# Reading a nanobody's interface with a YlxR protein, mutant by mutant

A phenylalanine sat on a helix of the target, a bacterial YlxR domain-containing protein, and in the starting model hydrophobic side chains from a nanobody's CDR1 and CDR2 loops gathered against its ring. Every structure and binding change described here was predicted by computation, and none was observed in an experiment.

Target sequence: MKHVPIRRCVSCRRTAPKHELLRFTRQRDPATGAWRVMLDPTQKLPGRGAYLCPRRECVQQAMKKRLLDKALRTAVPRELLEPLLMEGVEGQAFVSAKKQKHSNGG

Starting nanobody: EVQLQESGGGLVQAGGSLRLSCAASGSISNFLIMGWYRQAPGKQREVVAVIFNNGVTNYVDSVKGRFTISRDNAKNTVYLQMNSLKPEDTAVYYCNVIHLNRGGYMEWGKGTLVTVSS

This is the structural model for those sequences.
């Protein structure tokens, strides 16, 4: 059997296969040198990530308690998360697909 | 990098329509989320409409049934069709994209003013 990587949601603390969770990471902005937070749906960006269930309650709690900010040690723009509150159960659209496309190689 | 330029704003009477366009200077074929935000005088910038890479759209309640977001990936352009405009829709409208790859950060346009007179 192949091992399935397991991650924990920052909001509800449940563990799940990582492909079932939204991944956020941070990268240096080459123009400004500041950290910028990114949603990483293919889960291929380097660095340590923070993971969140694609459910409205979990997104709301992460915004309210600044859980992604704490996990990534930098500010997470409100505007990055607002669209996720507008997507109902379809937050799955941002979860890594098991069948990957050619476009994400960095 | 991708630069965003909004157009189509202006002065319109209540009940009228406008179509905003947001042209990108580079490829947008892999945008994760594209959207329109607006900022009225003295208010915080707020989300208006979004379109996700899977085609799902969503809207703030105050514009549902009146506004439609769409995109044309071949033209690297996002649109906001605004119908039945109200004075409360007066704001600077900003285009926003969240990239899928490499720079999965947000890019903002410069904004276009929409003024709705009663």
């Amino acid at each position: 059997m192949k091992h399935v990587p397991i991650r924990r949601c920052v909001s509800c603390r449940r563990t799940a296969p990582k492909h079932e969770l939204l991944r956020f990471t941070r990268q240096r902005d080459p123009a400004t040198g500041a950290w910028r937070v990114m949603l990483d749906p293919t889960q291929k960006l380097p660095g340590r990530g923070a993971y969140l269930c694609p459910r409205r309650e979990c997104v709301q709690q992460a915004m309210k308690k600044r859980l992604l900010d704490k996990a990534l040690r930098t500010a997470v723009p409100r505007e990055l998360l607002e669209p996720l509150l507008m997507e109902g159960v379809e937050g799955q659209a941002f979860v890594s697909a098991k069948k990957q496309k050619h476009s994400n190689g960095g | 990098e991708v630069q965003l330029q909004e157009s189509g704003g202006g002065l319109v009477q209540a009940g009228g329509s406008l179509r905003l366009s947001c042209a990108a200077s580079g490829s947008i074929s892999n945008f994760l989320i594209m959207g329109w935000y607006r900022q009225a005088p003295g208010k915080q910038r707020e989300v208006v409409a979004v379109i996700f890479n899977n085609g799902v759209t969503n809207y703030v309640d105050s514009v549902k049934g009146r506004f439609t977001i769409s995109r044309d990936n071949a033209k690297n352009t996002v649109y906001l069709q605004m119908n039945s405009l109200k004075p409360e829709d007066t704001a600077v409208y900003y285009c926003n994209v969240i990239h899928l790859n490499r720079g999965g950060y947000m890019e903002w346009g410069k904004g276009t003013l929409v003024t709705v007179s009663s």

That residue was the target's Phe94. Nearby, the nanobody's CDR3 lay over the target's Arg36, Met38 and Pro41, while its framework met a helix running from Arg78 through Met86. Numbering is sequential along each chain and follows no antibody scheme. Each mutant was compared with the parent sequence, meaning the best design up to that point.

## Gly104Lys

In the predictions, Gly104Lys looked like a far worse binder than the parent sequence. This CDR3 glycine had only grazed the target's Met38 and Leu39, and the mutant could not be placed reliably. A long, charged side chain may have been hard to fit beside those hydrophobic residues.

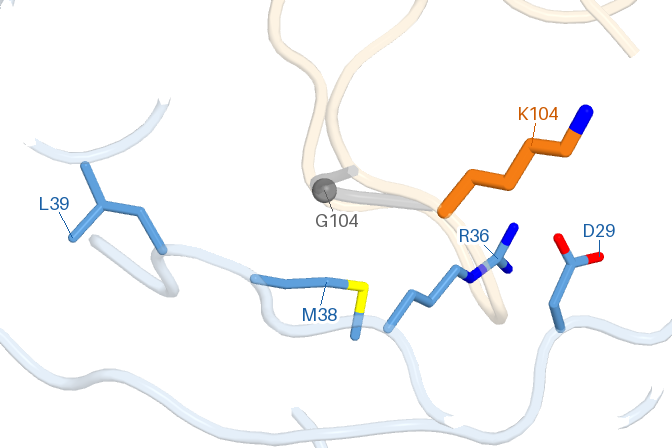
Gly104Lys laid onto the parent's pose near the target's Met38 and Leu39, with the old side chain gray, the new one orange and target residues blue. Dashes in these pictures mark polar contacts in a single prediction; the text follows the consensus of the predictions, so the two can differ.

## Gly104Gln

For Gly104Gln, the likely outcome was much looser binding. Again no dependable pose emerged. Since glutamine is neutral, charge alone could not explain both losses; the loop perhaps needed glycine's small size or unusual backbone freedom.

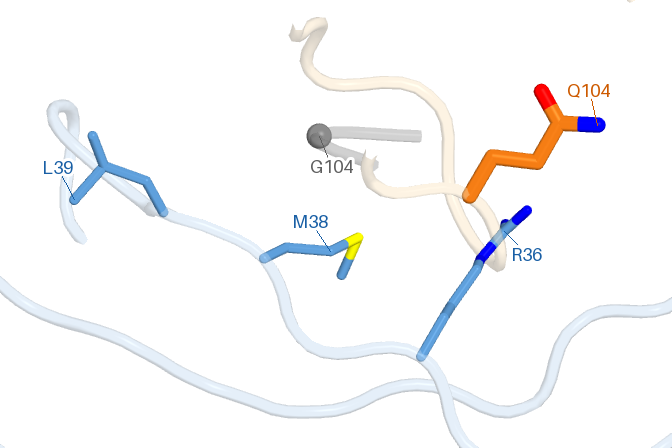
Gly104Gln laid onto the parent's pose beside the target's Arg36, Met38 and Leu39.

## Tyr105Phe

Tyr105Phe brought an improvement in predicted binding. Without its hydroxyl, this CDR3 ring still rested on the target's Arg36 and Met38, and the binder's neighboring Met106 gained a backbone hydrogen bond to Arg36. A less polar ring may have settled better against methionine and the hydrocarbon stem of arginine. This became the parent sequence.

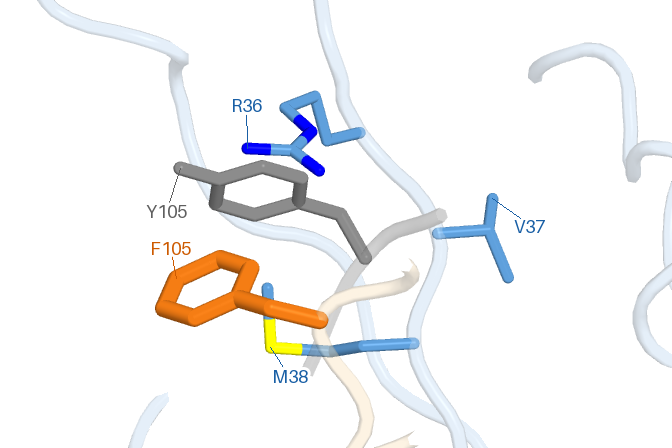
Tyr105Phe with the target's Arg36, Val37 and Met38.

## Phe105Thr

The Phe105Thr mutant was computed to bind far more weakly than its parent. Threonine hardly reached the target's Arg36 and Met38, and the binder's Met106 lost contact with the target's Pro77. A new salt bridge from the binder's Glu107 to Arg36 apparently could not make up for the lost packing.

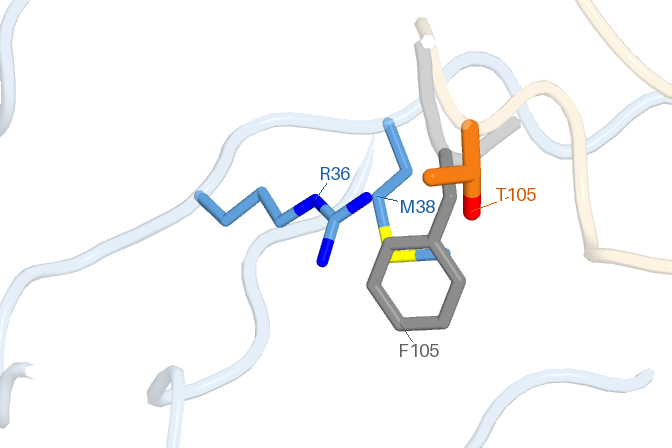
Phe105Thr with the target's Arg36 and Met38.

## Asn54Tyr

Introducing Asn54Tyr sharply decreased predicted affinity. The CDR2 asparagine had merely brushed the target's Ala93, and with tyrosine the pose became uncertain. Such a faint contact did not explain so large a loss.

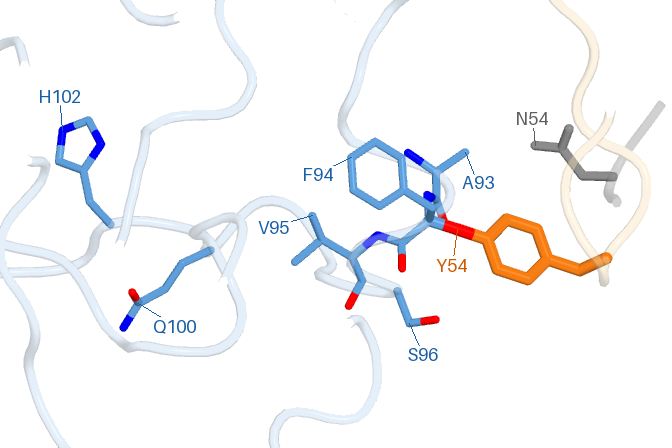
Asn54Tyr near the target's Ala93, Phe94 and Ser96.

## Asn54Asp

With Asn54Asp, the modelled result was a large loss of binding. Aspartate is nearly the same size as asparagine, yet it too gave no trustworthy pose. Bulk therefore could not be the whole story, and asparagine may have helped shape the loop.

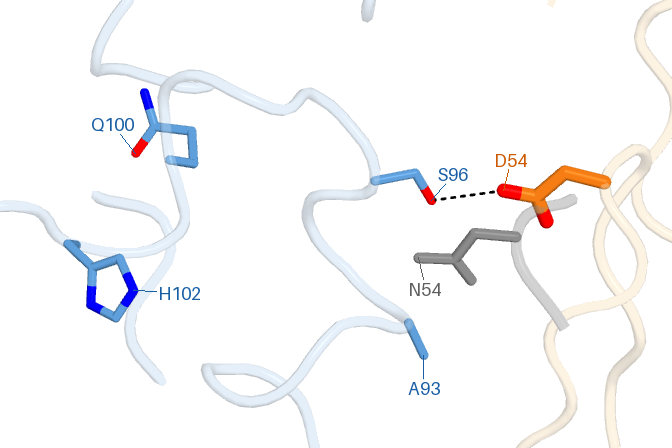
Asn54Asp near the target's Ala93, Ser96 and Gln100.

## Phe105Ile

Phe105Ile looked far weaker than the parent sequence in the calculations. The ring had covered the target's Arg36 and Met38, whereas the isoleucine mutant found no convincing placement. Together with the threonine result, this suggested that the patch needed a broad, flat side chain and that hydrophobicity alone was insufficient.

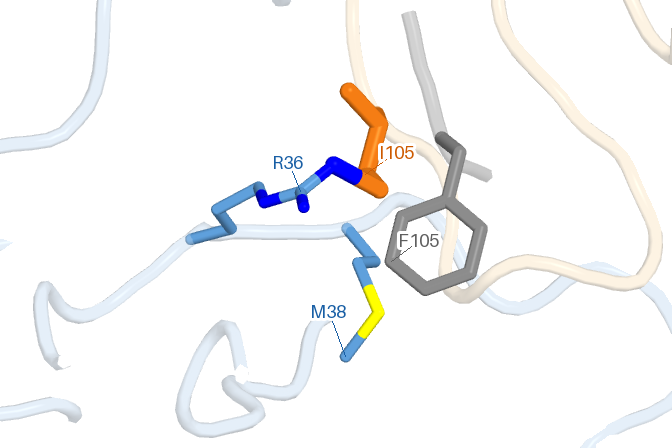
Phe105Ile with the target's Arg36 and Met38.

## Asn58Met/His99Gln/Gly104Leu

The forecast for Asn58Met/His99Gln/Gly104Leu was a much looser binder. In the parent, Asn58 of CDR2 leaned on the target's Met86, while His99 and Gly104 of CDR3 skimmed Pro41 and Met38, respectively. The mutant had no reliable pose. Losing the glycine fitted the earlier pattern, but no single mutation could be blamed.

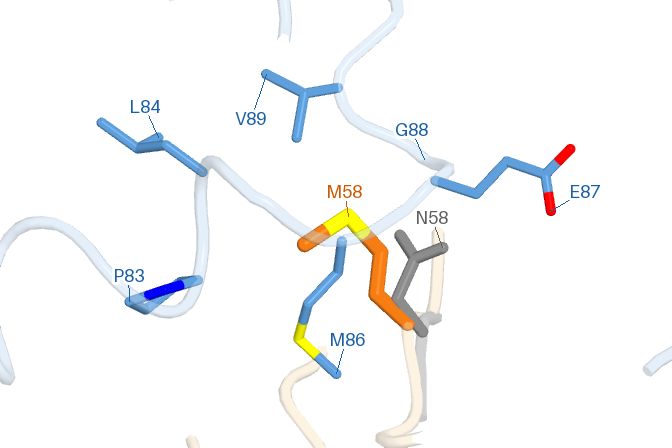
Asn58Met laid onto the parent's pose near the target's Met86, Glu87 and Val89.

## Asn58His

Asn58His produced a steep decline in predicted binding. Asparagine had fitted against the target's Met86, and with histidine the complex could not be modelled with confidence. This spot may have required asparagine's particular shape and hydrogen-bonding groups.

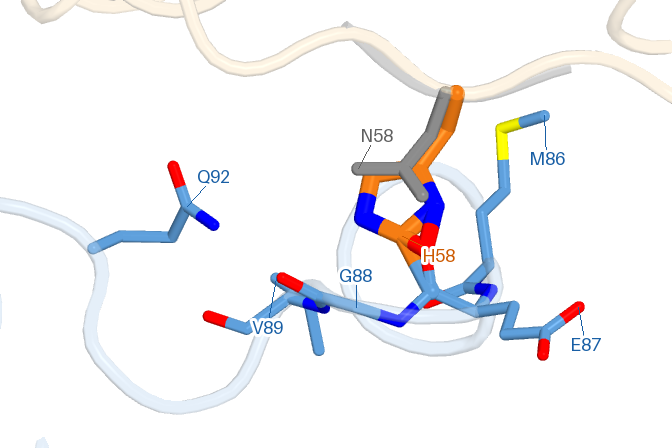
Asn58His near the target's Met86, Glu87 and Val89.

## Phe52Trp

The Phe52Trp mutant was predicted to bind more strongly than its parent. This CDR2 ring traded the target's Phe94 for Val89, which the binder's Asn58 now also touched. The larger indole may have covered the hydrophobic surface better. There were apparent costs: the binder's Asp61 came near the like-charged target Glu87, and its Met106 left the target's Pro77. Trp52 joined Phe105 in the parent sequence.

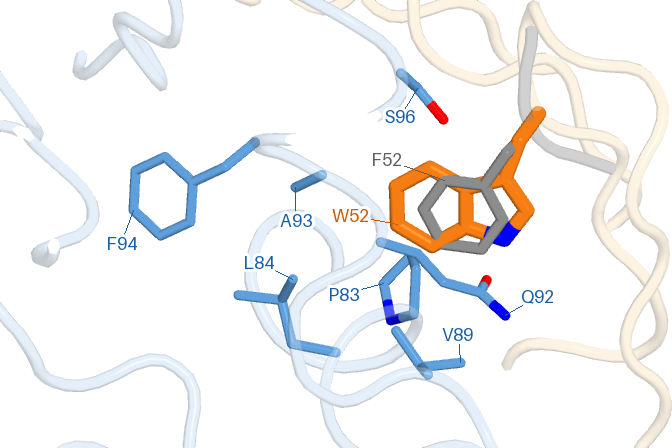
Phe52Trp with the target's Pro83, Val89 and Phe94.

## Val50Ser

Val50Ser greatly reduced the computed affinity. The CDR2 valine had nestled against the target's Pro83 and Met86, and serine left the pose unresolved. A small hydroxyl-bearing side chain was probably a poor partner for these nonpolar residues.

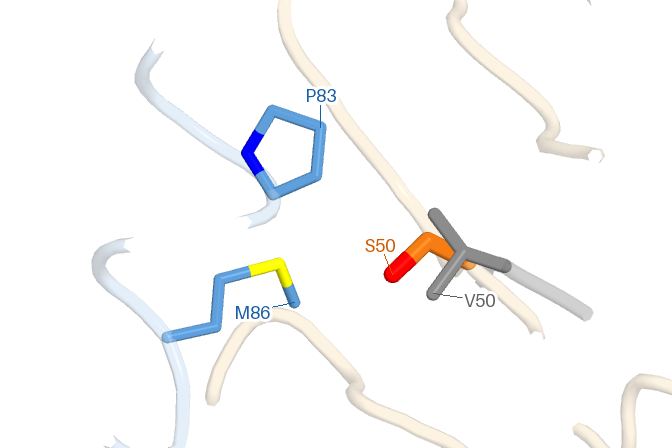
Val50Ser with the target's Pro83 and Met86.

## Asn53Arg/Asn58Thr/Gly103His

For Asn53Arg/Asn58Thr/Gly103His, the prediction was a large loss relative to the parent sequence. In CDR2, Asn53 had hydrogen-bonded to the target's Ser96 and touched its Gln100, but arginine held no stable contact. Asn58 had reached the target's Met86, Val89 and the backbone of Glu87, while threonine kept only Met86.

In CDR3, His103 lost the glycine's faint contacts. The pose also shifted, and the binder's Ile33 left the target's Pro83. The lost hydrogen bonds plausibly mattered, though the three mutations could not be disentangled.

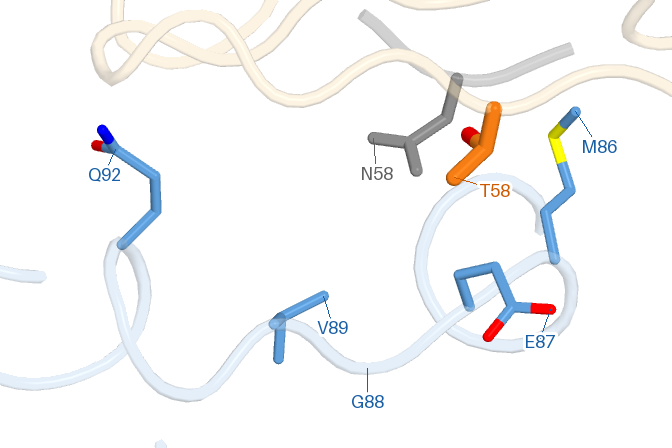
Asn58Thr near the target's Met86, Glu87 and Val89.

## Asn58Glu

Asn58Glu appeared, by computation, to be a far poorer binder. No credible pose replaced asparagine's packing and its hydrogen bond to the backbone of the target's Glu87. Glutamate cannot donate such a bond when charged, and Glu87 may have repelled it. Given the histidine result, though, a general need for asparagine's geometry seemed the broader explanation.

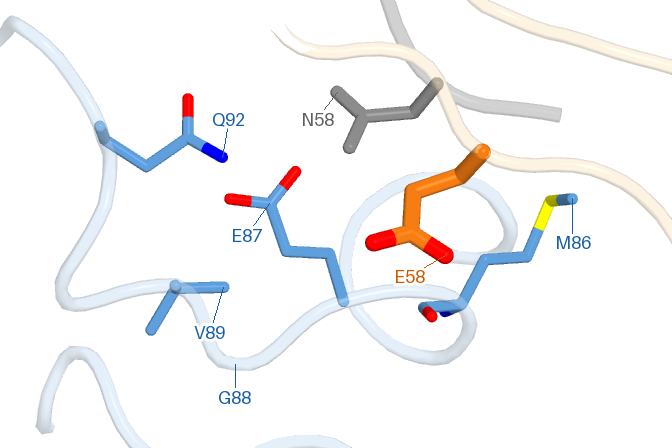
Asn58Glu near the target's Met86, Glu87 and Val89.

## Ile98Val/Leu100Phe/Gly104Pro

Much looser binding was the expected outcome for Ile98Val/Leu100Phe/Gly104Pro. In the parent's CDR3, Ile98 rested on the target's Leu80, Leu100 rested on Pro41, and Gly104 grazed Met38. The mutant's placement was unreliable. Proline restricts a backbone where glycine frees it, but either other mutation could have contributed.

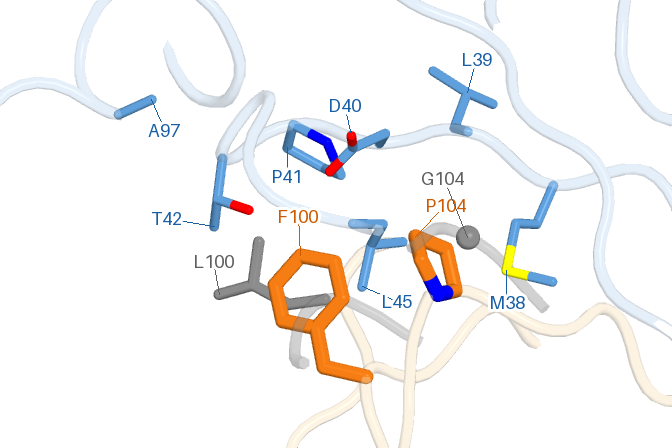
Gly104Pro and Leu100Phe near the target's Met38, Leu39 and Pro41.

## Ile33Val/Leu100Arg/Arg102His

Ile33Val/Leu100Arg/Arg102His improved modelled binding. The shorter Val33 in CDR1 gave up the target's Pro83, and Arg100 only skimmed Pro41 and Thr42 where leucine had packed on Pro41. Meanwhile His102 settled on the target's Lys44, replacing arginine's glancing touch on Leu45, and the binder's Met106 regained the target's Pro77.

A mostly neutral histidine might suit a lysine neighbor better than arginine would, but the gain belonged to the trio. All three were carried into the parent sequence.

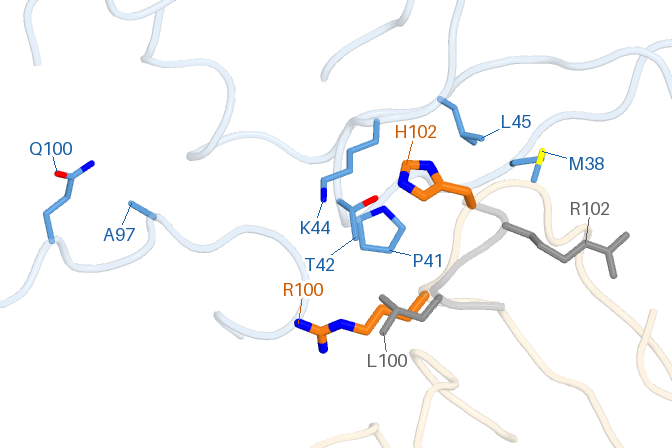
Leu100Arg and Arg102His near the target's Pro41, Thr42, Lys44 and Leu45.

## Arg100Asp

The Arg100Asp mutant was predicted to bind more weakly than its parent. Aspartate sat against the target's Pro41 more fully than arginine had, but the binder's His102 lost the target's Lys44. Reversing the charge may have rearranged the loop, so that a closer contact here cost one nearby.

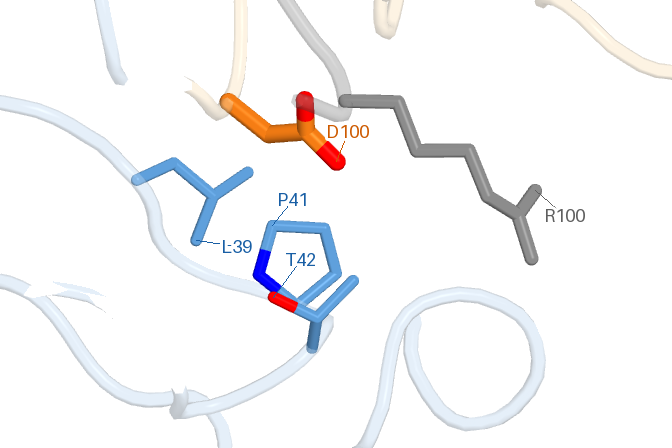
Arg100Asp with the target's Leu39, Pro41 and Thr42.

## Asn30Asp/Asn54Leu/His102Arg

Introducing Asn30Asp/Asn54Leu/His102Arg lowered predicted affinity. Position 30 in CDR1 made no lasting contact either way, and position 54 exchanged a light touch on the target's Ala93 for one on its Gln100. The restored Arg102 left the target's Lys44 and only brushed Met38. This was consistent with a useful histidine contact, but Asn54 had already proved sensitive, so the cause stayed open.

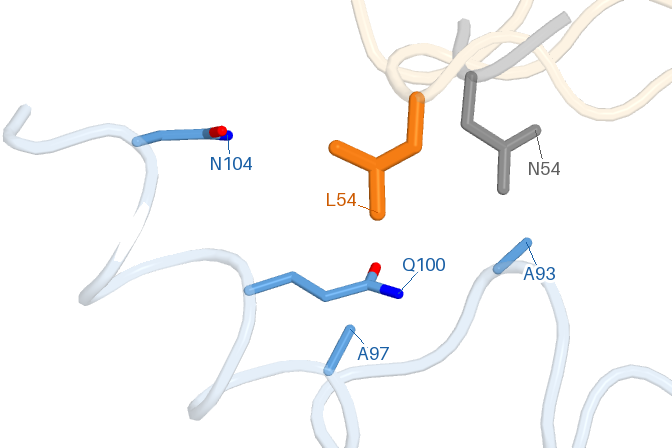
Asn54Leu near the target's Ala93, Ala97 and Gln100.

## The resulting design

The best design carried Ile33Val/Phe52Trp/Leu100Arg/Arg102His/Tyr105Phe. It was predicted to bind far better than the starting nanobody, with a confidently modelled interface.

Final nanobody: EVQLQESGGGLVQAGGSLRLSCAASGSISNFLVMGWYRQAPGKQREVVAVIWNNGVTNYVDSVKGRFTISRDNAKNTVYLQMNSLKPEDTAVYYCNVIHRNHGGFMEWGKGTLVTVSS

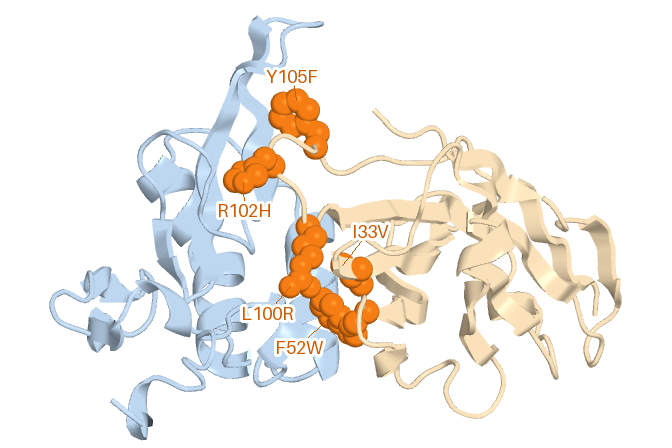
The whole final complex, with the target pale blue, the binder pale orange and the side chains that differ from the start as orange spheres.

## What this target wants from a binder

The predictions favored aromatic rings at two binder positions. Phe105 covered the target's Arg36 and Met38 and finally reached Gln27 and Asp29 too. Trp52 ended up on the target's Pro83, beside the hydrophobic Val50, which also met Met86. His102 on the target's Lys44 and arginine at binder position 100 were favored more tentatively.

Other binder contacts were never tested individually. Leu32 lay on the target's Leu39, Pro41 and Phe94, and Ile98 and Met106 on its Leu80. The framework's Tyr37, Gln44, Arg45, Val47 and Trp108 held the helix at Arg78, Glu79 and Glu82, with Arg45 forming a salt bridge to Glu79.

The models argued against shrinking the ring at binder position 105, making position 50 polar, or replacing Asn54, Asn58 or Gly104. Although Asn54 and Gly104 scarcely touched the target, every mutant that changed either was predicted to bind less well, so a light contact was no sign that a position was free to vary.